Mutating a minibinder against an AlpA family protein

The target was a bacterial AlpA family phage regulatory protein.

Target sequence: MHSNEVASQATPAAVIPETGLMRIRQILGDKKRQLPAIIPVSMSTWYAGIKDGRYPRPVRLGRGSVAWRAEDIRRLVEQGVAVGGARG

Starting binder: DKEFKKLMIKFFKALLKEPKSPFTVDEQIEVIIKYLGMSEEEAEGFFELMLYYMFQNEPMAKIARATAKKNGGDLNFDKEAVRELLKEVKAQ

In silico complex, binder last:
Amino acid sequence: MHSNEVASQATPAAVIPETGLMRIRQILGDKKRQLPAIIPVSMSTWYAGIKDGRYPRPVRLGRGSVAWRAEDIRRLVEQGVAVGGARG
Amino acid sequence: DKEFKKLMIKFFKALLKEPKSPFTVDEQIEVIIKYLGMSEEEAEGFFELMLYYMFQNEPMAKIARATAKKNGGDLNFDKEAVRELLKEVKAQ
Repeated sequence: MHSNEVASQATPAAVIPETGLMRIRQILGDKKRQLPAIIPVSMSTWYAGIKDGRYPRPVRLGRGSVAWRAEDIRRLVEQGVAVGGARG
Repeated sequence: DKEFKKLMIKFFKALLKEPKSPFTVDEQIEVIIKYLGMSEEEAEGFFELMLYYMFQNEPMAKIARATAKKNGGDLNFDKEAVRELLKEVKAQ
């Protein structure tokens, strides 16, 4: 039933939004909140990868937070870069 | 940003007052809510920005990477790591 913007989903909550910004919990998932991972790597791998240029840099949300552009996350998925670094 | 650094210092000092460590990410967010007086959404945003800042600063990034290595990629800082992070933030 999820044939439109949902790439290969069994659940609607796992898709990359069409527009806007994503928070880290939406990107890396959160088992406690039953959010499936889109890019299945650890937090440390994610932030280290940003430093190394492997993952996109965030945008600031005002002065108090960061978020990532949905199009940047989609690009990662399309390139197959979501391989999960086992080391931090 | 001077206000952000003051909040990080306040957060690290609050963690050092807790009776036990290491701290899971959820426990760290609860400390931010309680001691920095933020809503849950604000505390989550602060934590995410703090991690981004931390990994852009090599001395702090080394501490974070070492913590993650001990914890399967999780950033469950212990008090020793928090003391080192606090020292590094103050040095900036």

None of these binders was made or tested, and every structure and binding effect is a prediction.

The first mutant was L49Q/L51I/Y52L, all in the binder's third helix. L49 had packed on target R60, G64 and V66, L51 on target Y47, and Y52 on target Y47, I50 and P58. The modelled interaction became much weaker than in the baseline, here the starting binder. Q49 gained hydrogen bonds to the target backbone but lost R60, I51 still met target Y47, and L52 lost I50. Reduced packing may have outweighed the polar gains.

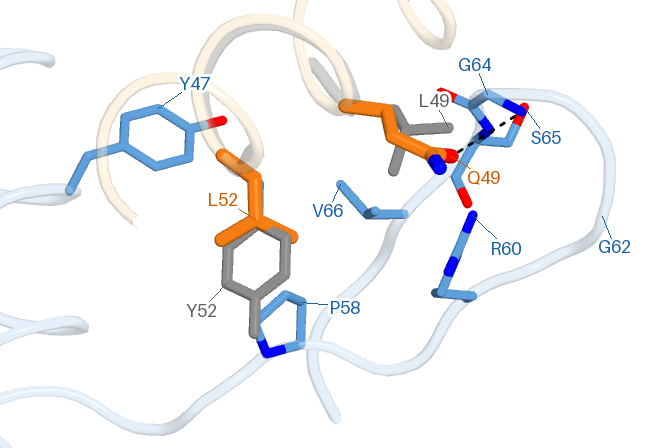
L49Q and Y52L near target Y47, P58, R60, G64 and V66, with old side chains gray, new ones orange and target residues blue. These views use one predicted model apiece and draw its polar contacts as dashes; only those that persist from model to model count as bonds in the text.

L51P replaced only the leucine lying on target Y47. The calculation strongly disfavored it. Proline still touched that tyrosine, but it lacks a backbone amide hydrogen and probably strained the helix.

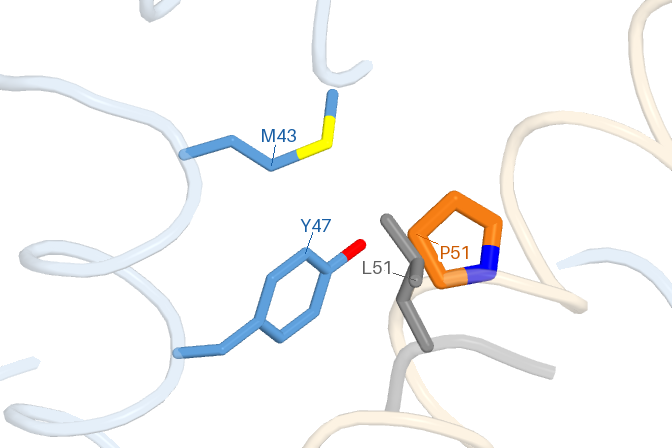
L51P beside target M43 and Y47.

E48L removed a glutamate that formed a salt bridge with target R23, packed on I24 and made a backbone hydrogen bond to target Y47. The predicted interaction weakened sharply. No reliable binding arrangement emerged, though a branched, greasy side chain may fit poorly beside the arginine.

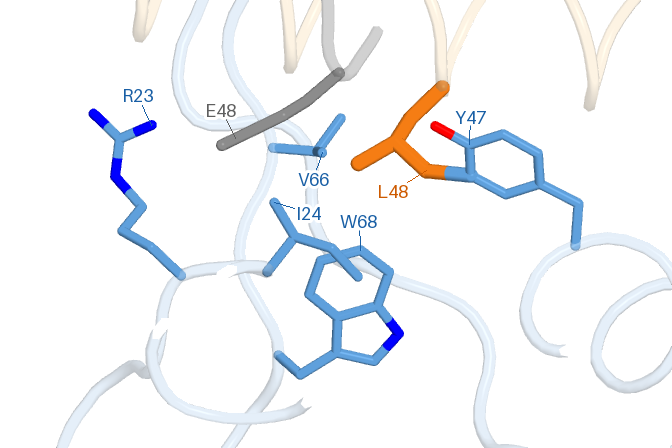
E48L with target R23, I24 and Y47.

V25Y enlarged a second-helix residue that only grazed target M43. It was disfavored by the calculation. The tyrosine found no lasting contact, so the extra bulk apparently bought nothing.

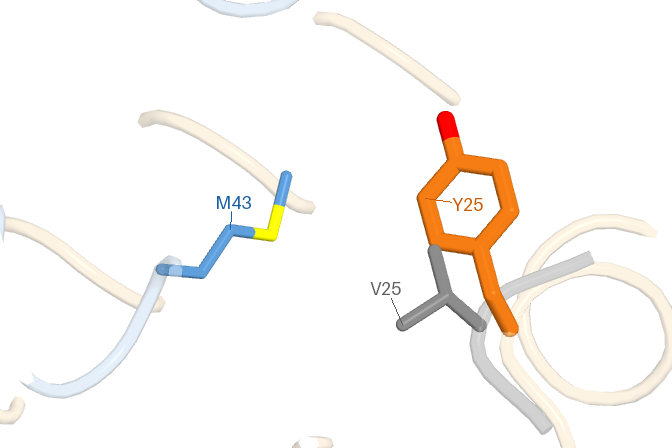
V25Y near target M43.

Next came F12L/E44D/L49E/I63V. Binder E44 had salt bridges to target R25 and R33, L49 lay on target R60, G64 and V66, and the other two were off the interface. The modelled interaction was far weaker, with no dependable placement. A shortened acid at 44 or a charge at the packing position 49 could each have been responsible.

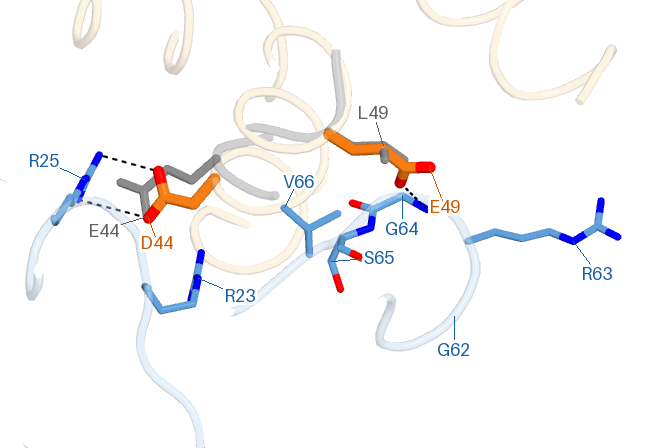
L49E and E44D near target R23, R25, G64 and V66.

E44D/G45D/L49N revisited those two interface positions and added a side chain where binder G45 brushed target R23, G64 and S65. This mutant was heavily disfavored, and its position on the target was uncertain. Aspartate may have crowded the glycine's close approach, while asparagine offered less nonpolar surface than leucine.

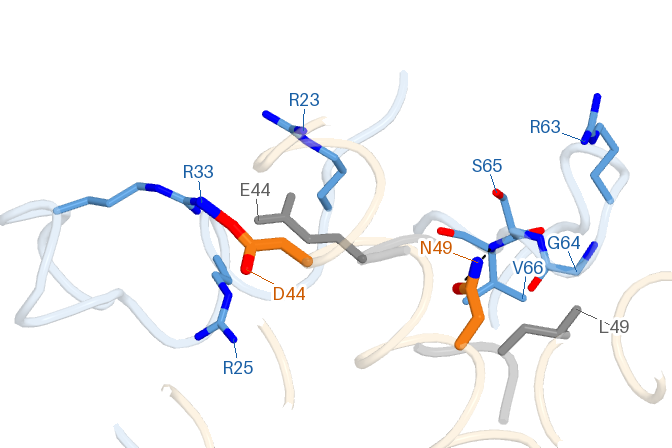
L49N and E44D near target R25, R33, G64 and V66.

F55M exchanged the ring resting on target S44, Y47 and A48 for a flexible chain. The modelled interaction got much weaker. The binder no longer docked convincingly, suggesting that this helical patch prefers a broad, flat partner.

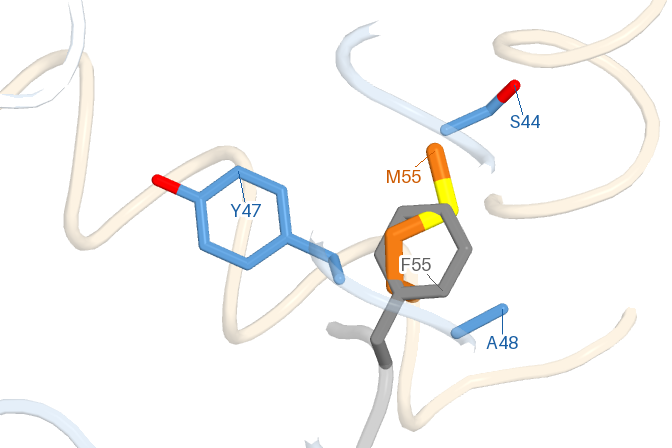
F55M with target S44, Y47 and A48.

Y52I replaced the ring contacting target Y47, I50 and P58. The computed interaction weakened. Isoleucine kept Y47 and P58 but apparently could not reach I50. Binder E48 also lost its backbone hydrogen bond, while picking up packing on target V66.

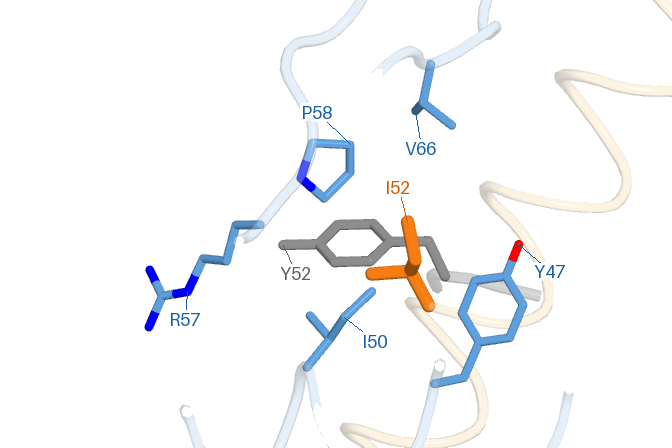
Y52I with target Y47, I50 and P58.

E48A trimmed the glutamate that met target R23, I24 and Y47. The calculation favored it, making it the new baseline. Only the backbone hydrogen bond to target Y47 remained, so the contacts do not explain the gain. The salt bridge was evidently dispensable here, which suggests that leucine's earlier problem was its greasy bulk.

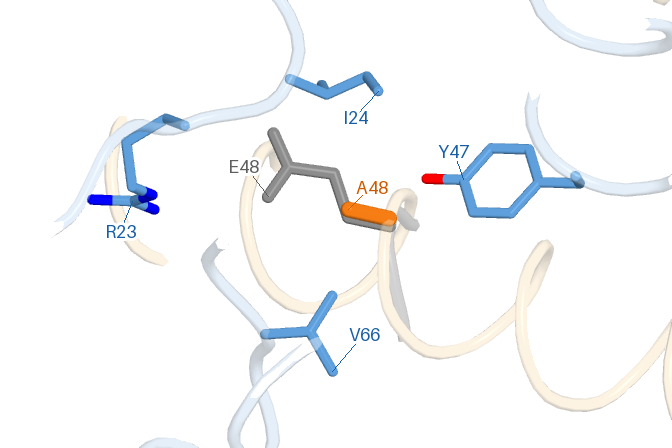
E48A with target R23, I24 and Y47.

In D26G/L51Y/G73A, the outgoing D26 had salt bridges to target R25 and K32, L51 lay on target Y47, and the loop residue G73 made a backbone hydrogen bond to target S44. Predicted binding fell steeply, and no trustworthy complex appeared. Lost charge pairing, crowding at 51 and a stiffer loop are all plausible causes.

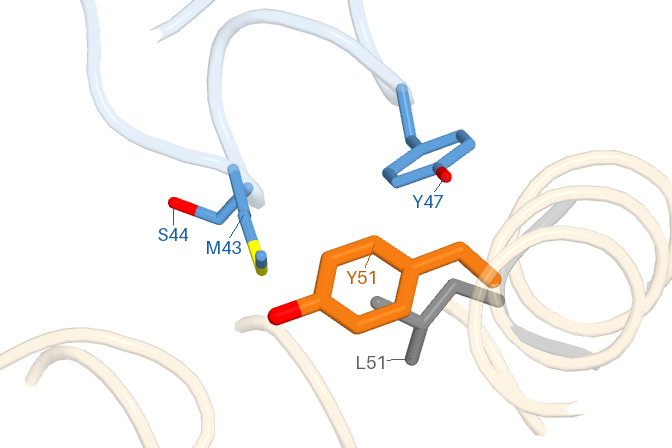
L51Y laid onto the baseline's pose, near target M43, S44 and Y47.

E44W/F47Y/A48E changed a glutamate paired with target R25, a phenylalanine skimming M43, and the alanine whose backbone bonded to target Y47. The modelled interaction grew stronger, and this became the baseline. W44 packed on target I24, R25 and M43, while binder Y47 still only skimmed M43. The restored E48 regained its salt bridge to R23 and hydrogen-bonded to I24's backbone. Binder E40 also paired with target R25, while D26 lost its salt bridges. Tryptophan's broad face plausibly helped, but it was never tried alone.

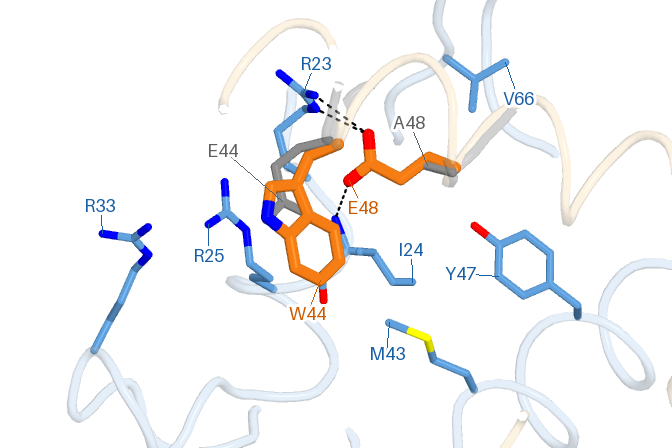
A48E and E44W among target R23, I24, R25 and M43.

D26E/G45S/F55L altered light contacts, from D26 to target K32 and from G45 to target R23 and G64 through V66, along with the ring on target S44, Y47 and A48. The calculation came out strongly against it and gave no clear binding mode. As with methionine, losing the ring at 55 is one suspect.

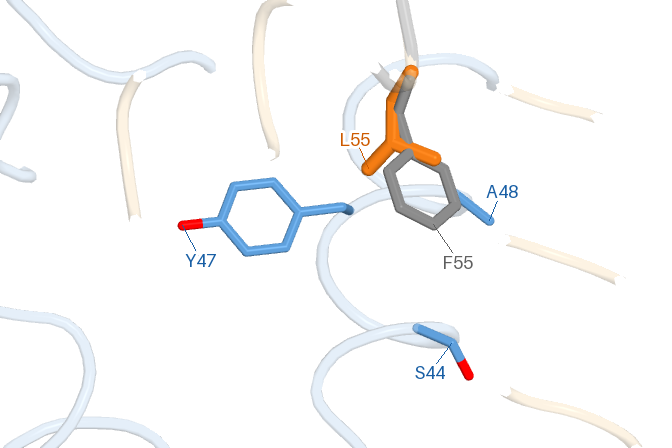
F55L laid onto the baseline's pose, with target S44, Y47 and A48.

D1R/E40R/F55L combined the same ring replacement with charge reversals at D1, which had no stable contact, and E40, which paired with target R25 and R33. Again the modelled interaction was much weaker and the placement unreliable. Beyond the missing ring, an arginine facing arginines would be expected to repel them.

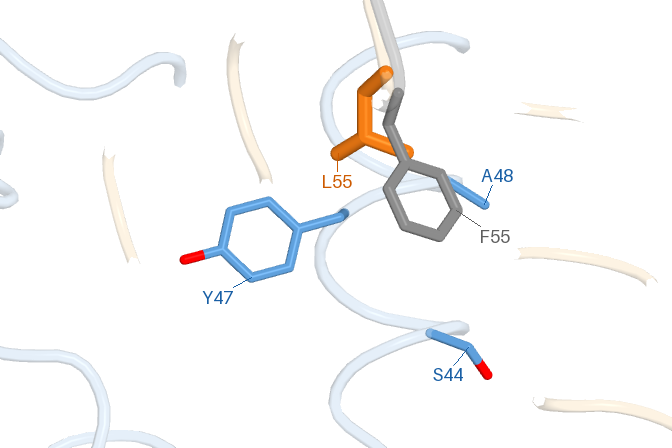
F55L near target S44, Y47 and A48, superimposed on the baseline's pose.

In Y53R/F55Y/A61S/V82I, only F55 had steadily touched the target, at S44, Y47 and A48. This mutant was favored by the calculation and became the baseline. Y55 preserved that packing, and the other new residues stayed off the interface. W44 lost target M43, but the fourth helix joined in: binder R65 packed on target A48 and paired with D52, and binder K69 hydrogen-bonded to target S42. Those additions may explain the gain, though no single mutation can be credited.

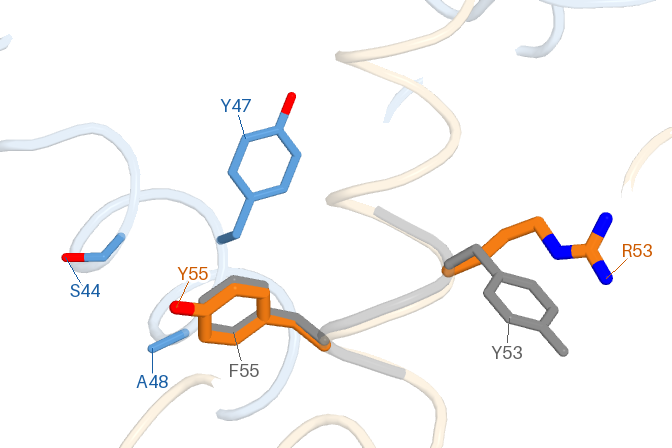
F55Y and Y53R, with target S44, Y47 and A48.

E40L/Y47H/Y52L/K69G replaced the binder's partners for target R33, M43, the Y47/I50/P58 patch and S42, respectively. The modelled interaction weakened greatly. L52 kept its contacts, but L40 could form no salt bridge, and H47 and G69 lost touch with the target. Binder R53 and R65 also ended up near target R60 and K51, so repulsion probably compounded the losses.

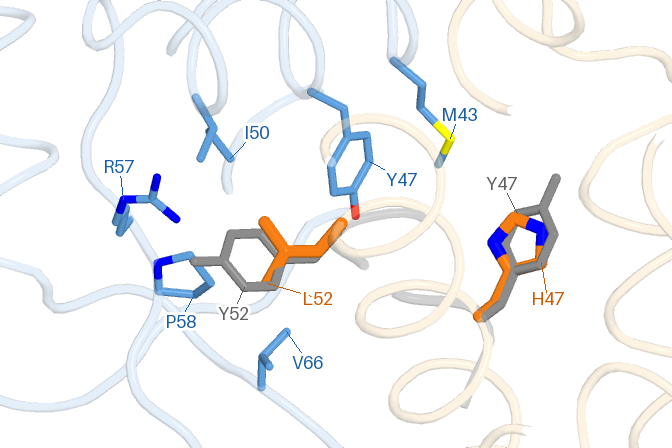
Y52L and Y47H near target M43, Y47, I50 and P58.

I9D/W44D/G45D/Y47I changed the noncontacting I9, the tryptophan on target I24 and R25, the glycine beside target R23, G64 and S65, and the tyrosine on target M43. It was strongly disfavored, with no credible docking. Stripping away both rings probably cost packing, and aspartate at 9 may have unsettled the fold.

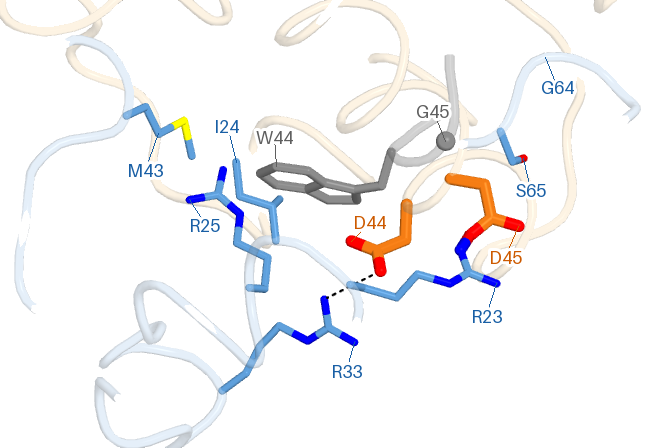
W44D and G45D near target R23, I24, R25 and G64.

D1S/Y52F/L75F altered a glancing contact with target R60, the ring on target Y47, I50 and P58, and a loop leucine on target M43 and S44. The modelled interaction got weaker. S1 made no contact, while both phenylalanines kept their predecessors' partners and F52 added target R57. Hydrogen bonds to target S44 appeared, but Y55 stopped packing on it and binder R65 lost target A48 and D52, which may account for the decline.

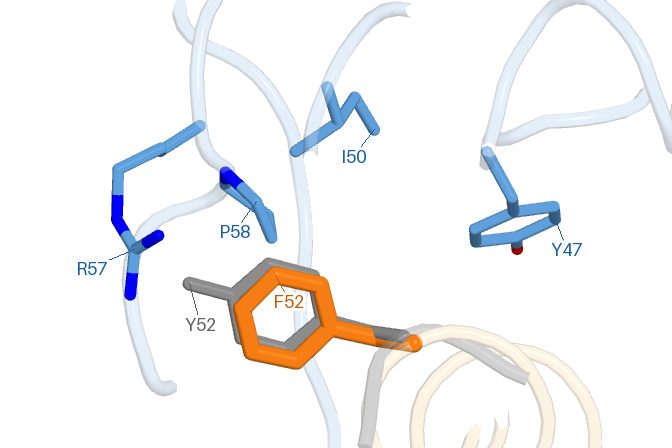
Y52F with target Y47, I50, R57 and P58.

The best design overall was therefore the Y53R/F55Y/A61S/V82I mutant, which also carried E44W/F47Y and had glutamate back at 48. Its modelled interaction was far stronger than the starting binder's, and its interface was confidently predicted.

Final binder: DKEFKKLMIKFFKALLKEPKSPFTVDEQIEVIIKYLGMSEEEAWGFYELMLYRMYQNEPMSKIARATAKKNGGDLNFDKEAIRELLKEVKAQ

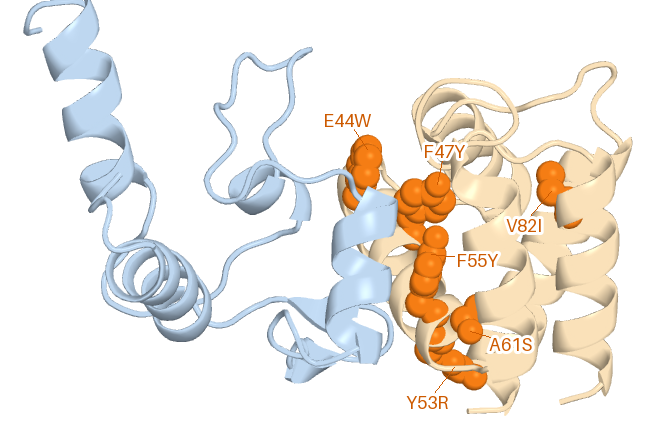
The final complex, with the target pale blue, the binder pale orange and side chains that differ from the start as orange spheres.

The predictions favor a binder whose third helix surrounds target Y47, with leucine at 51, tyrosine at 52 reaching target I50 and P58, and an aromatic ring at 55 over target S44 and A48. The best combination also had tryptophan at 44 on target I24 and R25, tyrosine at 47 on M43, glycine at 45, and leucine at 49 on G64 through V66. Position 48 accepted alanine or glutamate, the latter pairing with target R23.

Around this core, the favored design matched charges: binder D26 with target K32, E40 with R33, and R65 with D52. Binder K69, D74 and L75 engaged the target's S42 to S44 stretch. The calculations argue against proline at 51, leucine at 48, tyrosine at 25 and nonaromatic replacements at 52 or 55. On the weaker evidence of combined mutations, they also discourage polar residues at 49, side chains at 45 and removing the acid at 40.